# Substitutions in a minibinder against an archaeal DUF86 protein

Target, a DUF86 domain-containing protein from Archaea: MVRDRIVRTKLQEIKENLTIVKKNLPETYEKFSKMGLVKDGIYKKIEFCIQNVIDICSILNADLELGLPADETAIIENITRHGIIDQNLSEKLKLMKGFRNILVHRYGNIHDKQAFTVINDNLGDFNQFIKEITHFLNENTVV

Starting binder, 80 residues: MEDEMDLLFDLAEEDPANRKFYLEEFLEKFKREEKEAEAALASSSSSSSSSRLRRRRSPLLKLFIAHIEEMLEEAEEENQ

Predicted starting complex, target first:
């Protein structure tokens, strides 16, 4: 059985942090590059959102007994193979994972221009993920 | 690509004597992939969603390349 409450809590955390990011994310890289600590906060909130996406996928792997994944990419592939998300979203989540690796392992200044582009690409992906996971949970709720 | 950064970090941590070699090999690989992703952008008359996802790889690859270049720069400083 899926730990529905934990998964919905993590989805709500994504939604709340995305709201803050969207309110603070400027329209141009030039404005983004000048935001100081707010920029760092945006990076940290995006990292947190991506981590919640990965955590939800891990919970579903474990609770649905989809097998022991060798890595985080296998976690995403298992979710896709079982029809929980479609292939298009699967590819977007793999890109998110790649960006999270940069956010976690940066040892100096991240290249803000490229990161700004990746953040803007990711915003819609989070909404798509929330929609598809919520749909899955609603179909698997005992009435 | 996404798993390759994790592999690079694992190799560099487990075999630090060859850290520079791993960094240089992965750097060349990602530079080649980034050039291919840029070529997909240049042929952007295609509007398929598959094409758009391939184009999104370029900025992420540039971030990987920059990160590896910083790691190489730090390794050179430690050897001085």

The site is mostly helical. The target's L95, G98, F99, I102 and V118 form a nonpolar patch, bordered by charged and polar residues including K97, H105, R106, H111, Q114, D121 and D125. The binder lays helix 3 across the patch, while helix 1 approaches K97 and H105. All structures and binding effects here are computed rather than measured, and may be mistaken.

Each variant is compared with the parent sequence, the best design up to that point.

## Helix 3 and the loop before it

R56→K with E70→S, both in binder helix 3, is expected to lower affinity for the target. In the parent, R56 lies against the target's L95 and forms salt bridges with D121 and D125, while E70 only grazes Y107, G108 and N109. Lysine keeps the charge but offers less reach and fewer hydrogen-bond donors than arginine, which may matter beside these aspartates. The variant has no reliably modelled placement, however, and neither substitution can be blamed individually. Both are dropped.

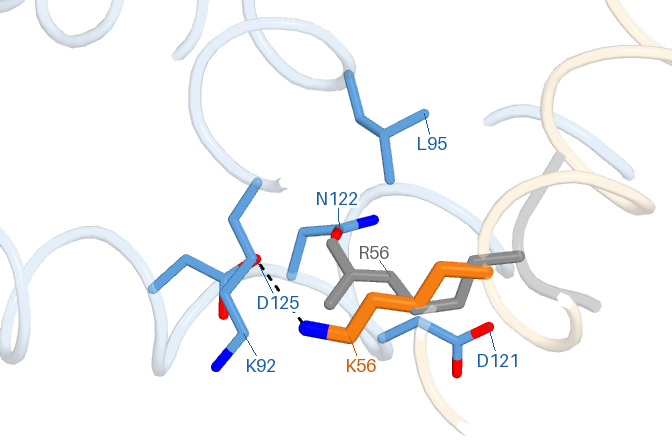
R56→K beside the target's K92, L95, D121 and D125, with the old side chain gray, the new one orange and target residues blue. Only one of the repeated predictions is pictured each time, with dashes for its possible hydrogen bonds; only those that persist from model to model count as bonds in the text.

Relative to the parent sequence, K62→E seems to strongly disfavor complex formation in the prediction. K62, on helix 3, rests against the target's Q114. The substitution reverses its charge, but the lysine has no salt bridge to lose and the variant cannot be placed on the target with confidence. The contacts leave this drop unexplained, and K62 stays.

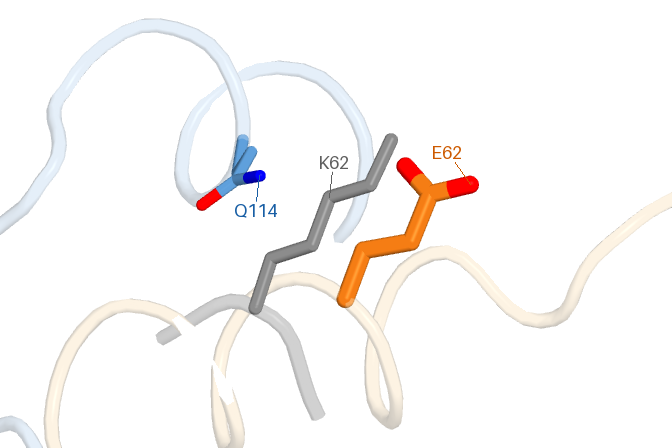
K62→E next to the target's Q114.

Predicted affinity following R55→K turns out essentially unchanged. Neither side chain makes a lasting contact with the target from this helix 3 position, and the positive charge is preserved. The parent keeps R55.

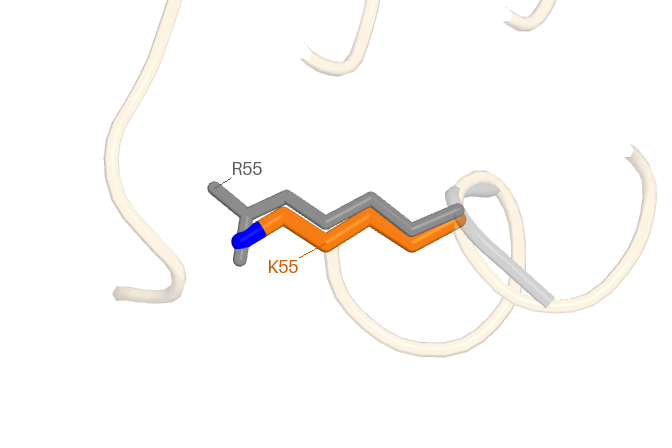
R55→K, with no target residue near enough to draw.

S45→P is expected to leave affinity about where it is. Proline restricts the backbone of this serine-rich binder loop, but neither residue engages the target consistently. It is not carried forward.

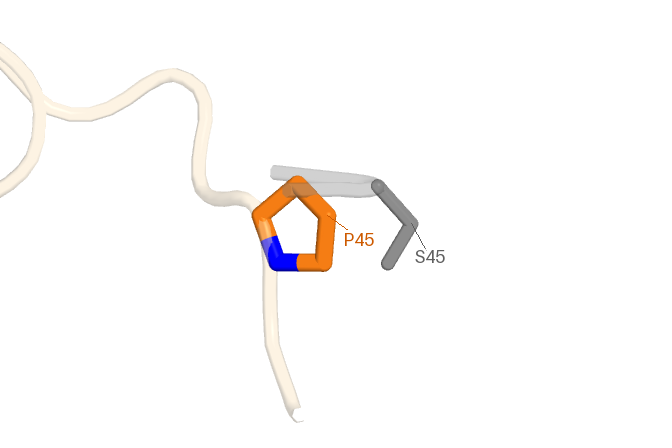
S45→P, with no target residue close by.

Together, P59→S and A66→V in helix 3 are predicted to favor complex formation. P59 sits against the target's Q114, T117 and V118. S59 instead hydrogen-bonds to D121 and, through a backbone hydrogen bond, to Q114. Serine supplies a hydroxyl and a backbone NH that proline lacks, which plausibly suits this polar edge. V66 keeps alanine's contact with H111 and offers more nonpolar surface.

Elsewhere, the binder's L63 gains contact with V118, F9 reaches R106, and R56 hydrogen-bonds to the backbone of D121. R56 loses its packing against L95, as do E2 against G98 and D3 against T73. The gain belongs to the pair, and both substitutions enter the parent sequence.

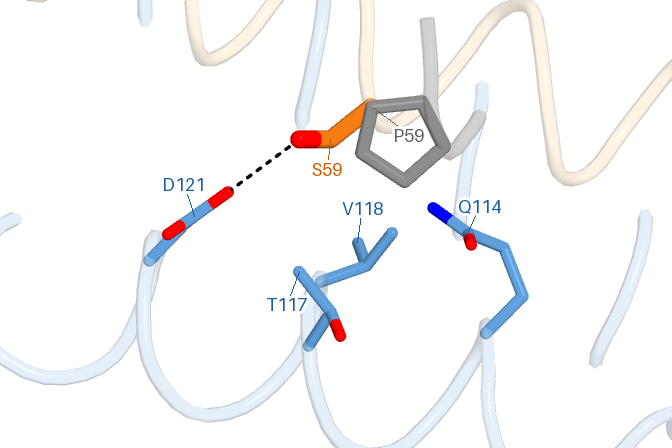
P59→S among the target's Q114, T117, V118 and D121.

## Helix 1 and the charged border

Computed affinity following D6→E in helix 1 comes out higher. In the current parent, D6 sits near the target's like-charged E72 and no longer has the salt bridge to K97 seen in the starting model. E6 remains near E72 but makes that bridge, probably helped by its extra methylene. The neighboring binder residue M5 also settles against the target's I102. E6 is carried forward.

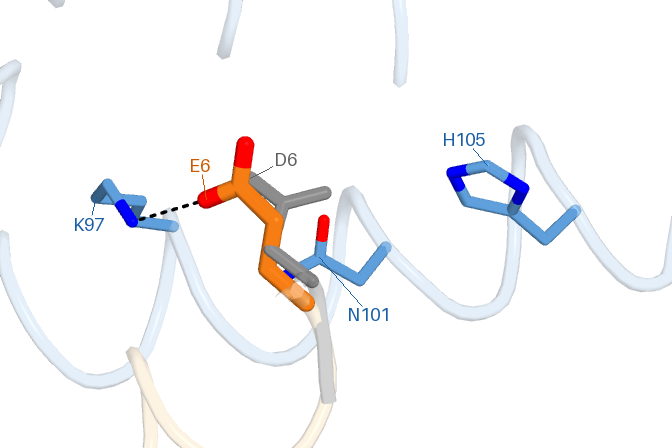
D6→E near the target's K97, N101 and H105.

R55→M is expected to leave affinity intact. In this parent, R55 forms a salt bridge with the target's D121, whereas uncharged methionine finds no regular partner. The bridge therefore appears dispensable, perhaps because an exposed ion pair gains little over contact with water. R55 remains.

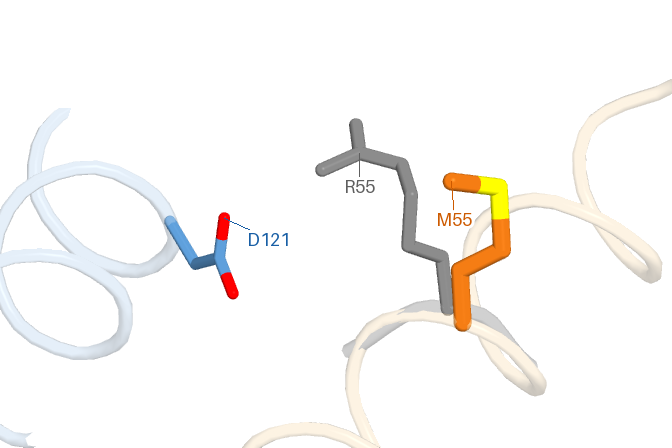
R55→M beside the target's D121.

Relative to the parent sequence, E6→Q with L53→N seems to disfavor the modelled complex. Q6 gives up the salt bridge to the target's K97, instead touching and hydrogen-bonding to H105. On helix 3, L53 lies against the target's E91, while the more polar N53 only brushes N88, K92 and L95. The binder's R56 regains contact with L95. Either the lost charge pair or the looser packing could account for the decline, and neither substitution is kept.

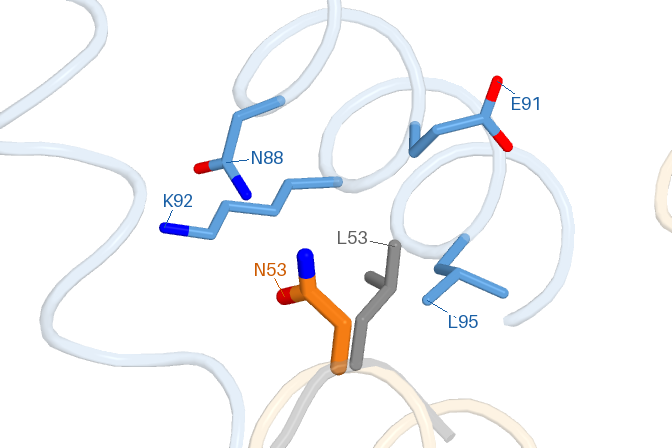
L53→N near the target's N88, E91, K92 and L95.

Predicted affinity following F9→Y is much lower. From helix 1, F9 nestles against the target's N101, I102, H105 and R106. Tyrosine retains N101 and H105 but loses I102 and R106, and the binder's M5 and M71 also lose contact with I102 and R106, respectively. The only chemical difference is a hydroxyl, which gains no hydrogen bond to the target. A likely reading is that this snug spot cannot accommodate the added polar group. F9 stays.

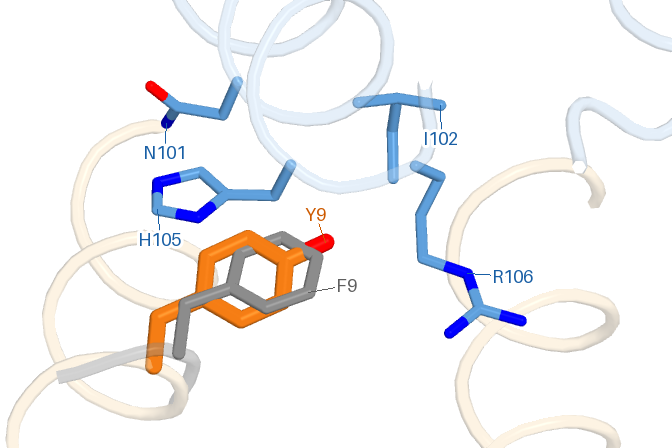
F9→Y against the target's N101, I102, H105 and R106.

## Helix 3 beside R106 and Q114

H67→T is expected to raise affinity for the target. In the parent, H67 touches the target's I102, R106, I110 and H111, with hydrogen bonds to R106 and the backbone of H111. T67 keeps only the packing against I102 and R106. One helical turn along, the binder's E70 trades its salt bridge with R106 for a hydrogen bond to H111.

The smaller, branched threonine may fit beside I102 more easily than an imidazole ring, though the shrinking set of contacts does not itself explain the gain. T67 joins the parent sequence.

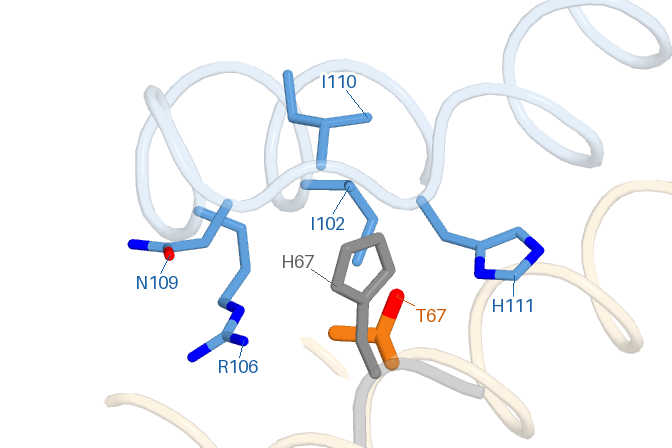
H67→T among the target's I102, R106, N109, I110 and H111.

Relative to this updated parent, K62→E seems to leave predicted complex formation unaffected. Glutamate rests against the target's Q114 as lysine does, although the binder's S49 loses its hydrogen bond to N88. The same substitution causes a large predicted drop in the starting design, so its effect appears to depend on the surrounding sequence. The improved interface may be more tolerant. K62 is retained.

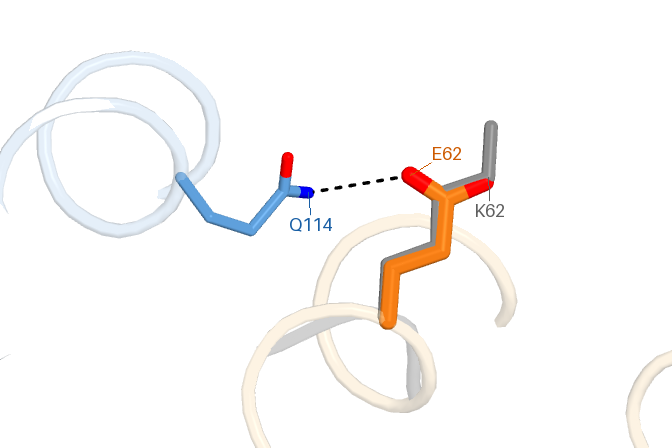
K62→E alongside the target's Q114.

## The N-terminus and loops

Modelled affinity following M1→F with S44→A turns out lower. At the binder's N-terminus, M1 only skims the target's L95, and F1 makes fuller contact with it. Loop position 44 has no persistent target contact as serine or alanine. The hydrogen bond from the binder's S49 to N88 disappears, but it also disappears with K62→E at no apparent cost. The contacts give no clear cause for the decline, and both substitutions are discarded.

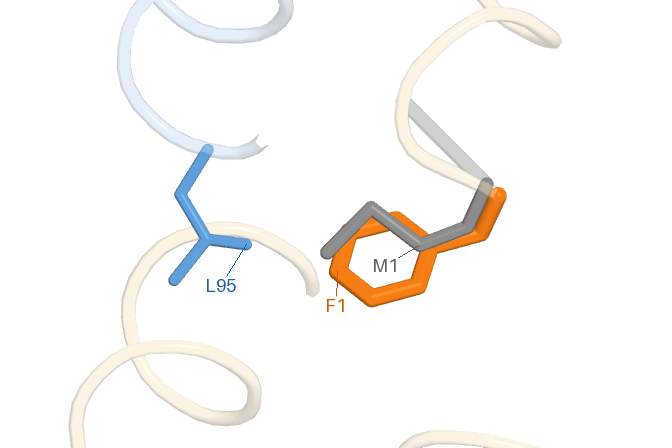
M1→F beside the target's L95.

A17→P is expected to leave affinity much the same. Neither residue in this binder loop holds a contact with the target. The binder's E2 slips away from L95 without evident penalty, suggesting that this contact contributes little. The parent keeps A17.

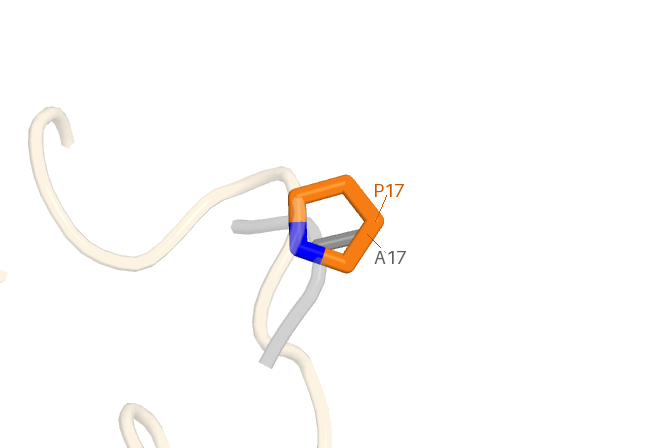
A17→P, with no target residue within drawing distance.

## The polar rim of the interface

Relative to the parent sequence, K62→N seems to have little effect on the computed complex. The shorter, neutral asparagine still meets the target's Q114, so this contact appears to need neither lysine's length nor its charge in the present background. The substitution is not adopted.

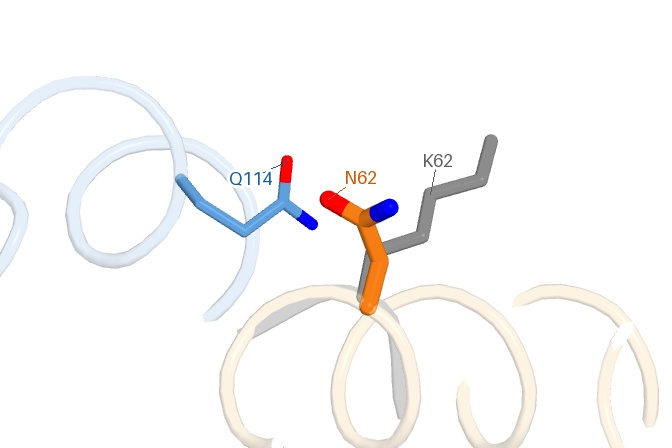
K62→N next to the target's Q114.

Predicted affinity following E70→S is about unchanged. E70 touches and hydrogen-bonds to the target's H111, while S70 hydrogen-bonds to R106 instead. The binder's R57 gains a salt bridge with E91, and E2 loses contact with L95. One polar partner may simply substitute for another here. This result casts suspicion on R56→K in the earlier pair, although the different parent prevents a firm assignment. E70 stays.

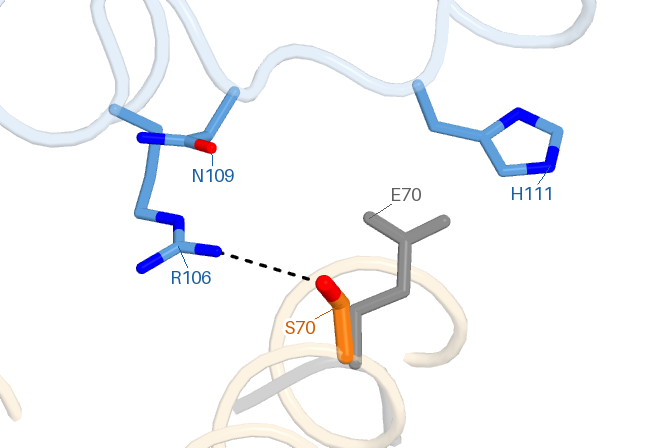
E70→S near the target's R106, N109 and H111.

K62→H is expected to preserve affinity for the target. Histidine leans on the target's Q114 just as lysine, glutamate and asparagine do, consistent with a position that accepts varied polar shapes in this parent. K62 again remains.

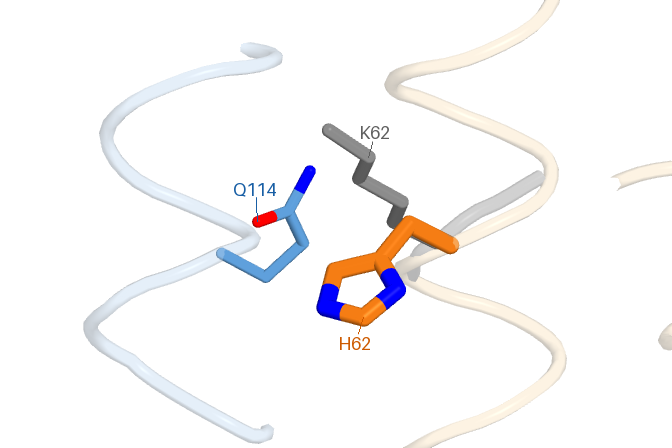
K62→H against the target's Q114.

Relative to the parent sequence, E6→N with M71→F is predicted to strongly disfavor complex formation. N6 replaces the salt bridge to the target's K97 with a hydrogen bond to H105. On helix 3, the flexible M71 lies along the target's R106, which the rigid F71 ring hardly reaches. The binder also loses the E2 contact with L95, the F9 contact with N101 and the E70 hydrogen bond to H111.

Both variants with a neutral amide at position 6 lose the K97 bridge and fare worse, which suggests that the charge matters. Each carries another substitution, however, so this remains an inference. E6 and M71 are retained.

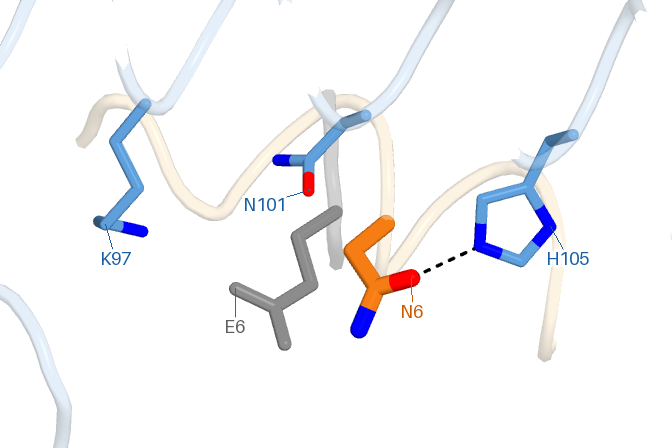
E6→N near the target's K97, N101 and H105.

## What the predictions favor at this site

The best design carries D6→E, P59→S, A66→V and H67→T. Its predicted binding is far better than that of the starting binder, and its interface is modelled with confidence.

Final binder: MEDEMELLFDLAEEDPANRKFYLEEFLEKFKREEKEAEAALASSSSSSSSSRLRRRRSSLLKLFIVTIEEMLEEAEEENQ

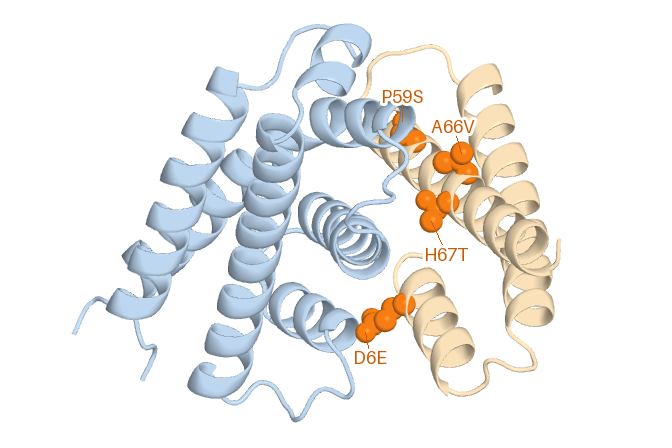
The whole final complex, with the target pale blue, the binder pale orange and the side chains that differ from the start shown as orange spheres.

The models place a nonpolar face of helix 3 on the target's central patch. The binder's L60, L63 and F64 cover L95, G98, F99, I102 and V118, although no variant tests these binder positions. Beside them, the predictions favor phenylalanine at binder position 9 and the compact threonine at 67, both against the target's I102 and R106.

Around that center, they favor glutamate at binder position 6, long enough to reach the target's K97, and serine at 59 together with valine at 66, facing D121 and H111 respectively. Arginine at 56 for the target's acidic D121 and D125, leucine at 53 and methionine at 71 are worth retaining, though the evidence comes only from paired substitutions.

The clearest substitution to avoid is tyrosine at 9. The predictions also caution against neutral amides at 6 and a phenylalanine at the N-terminus, neither tested alone. Binder positions 17, 45, 55 and 70 tolerate the single substitutions tried. Position 62 accepts varied polar residues in the improved design, but glutamate there is strongly disfavored in the starting one.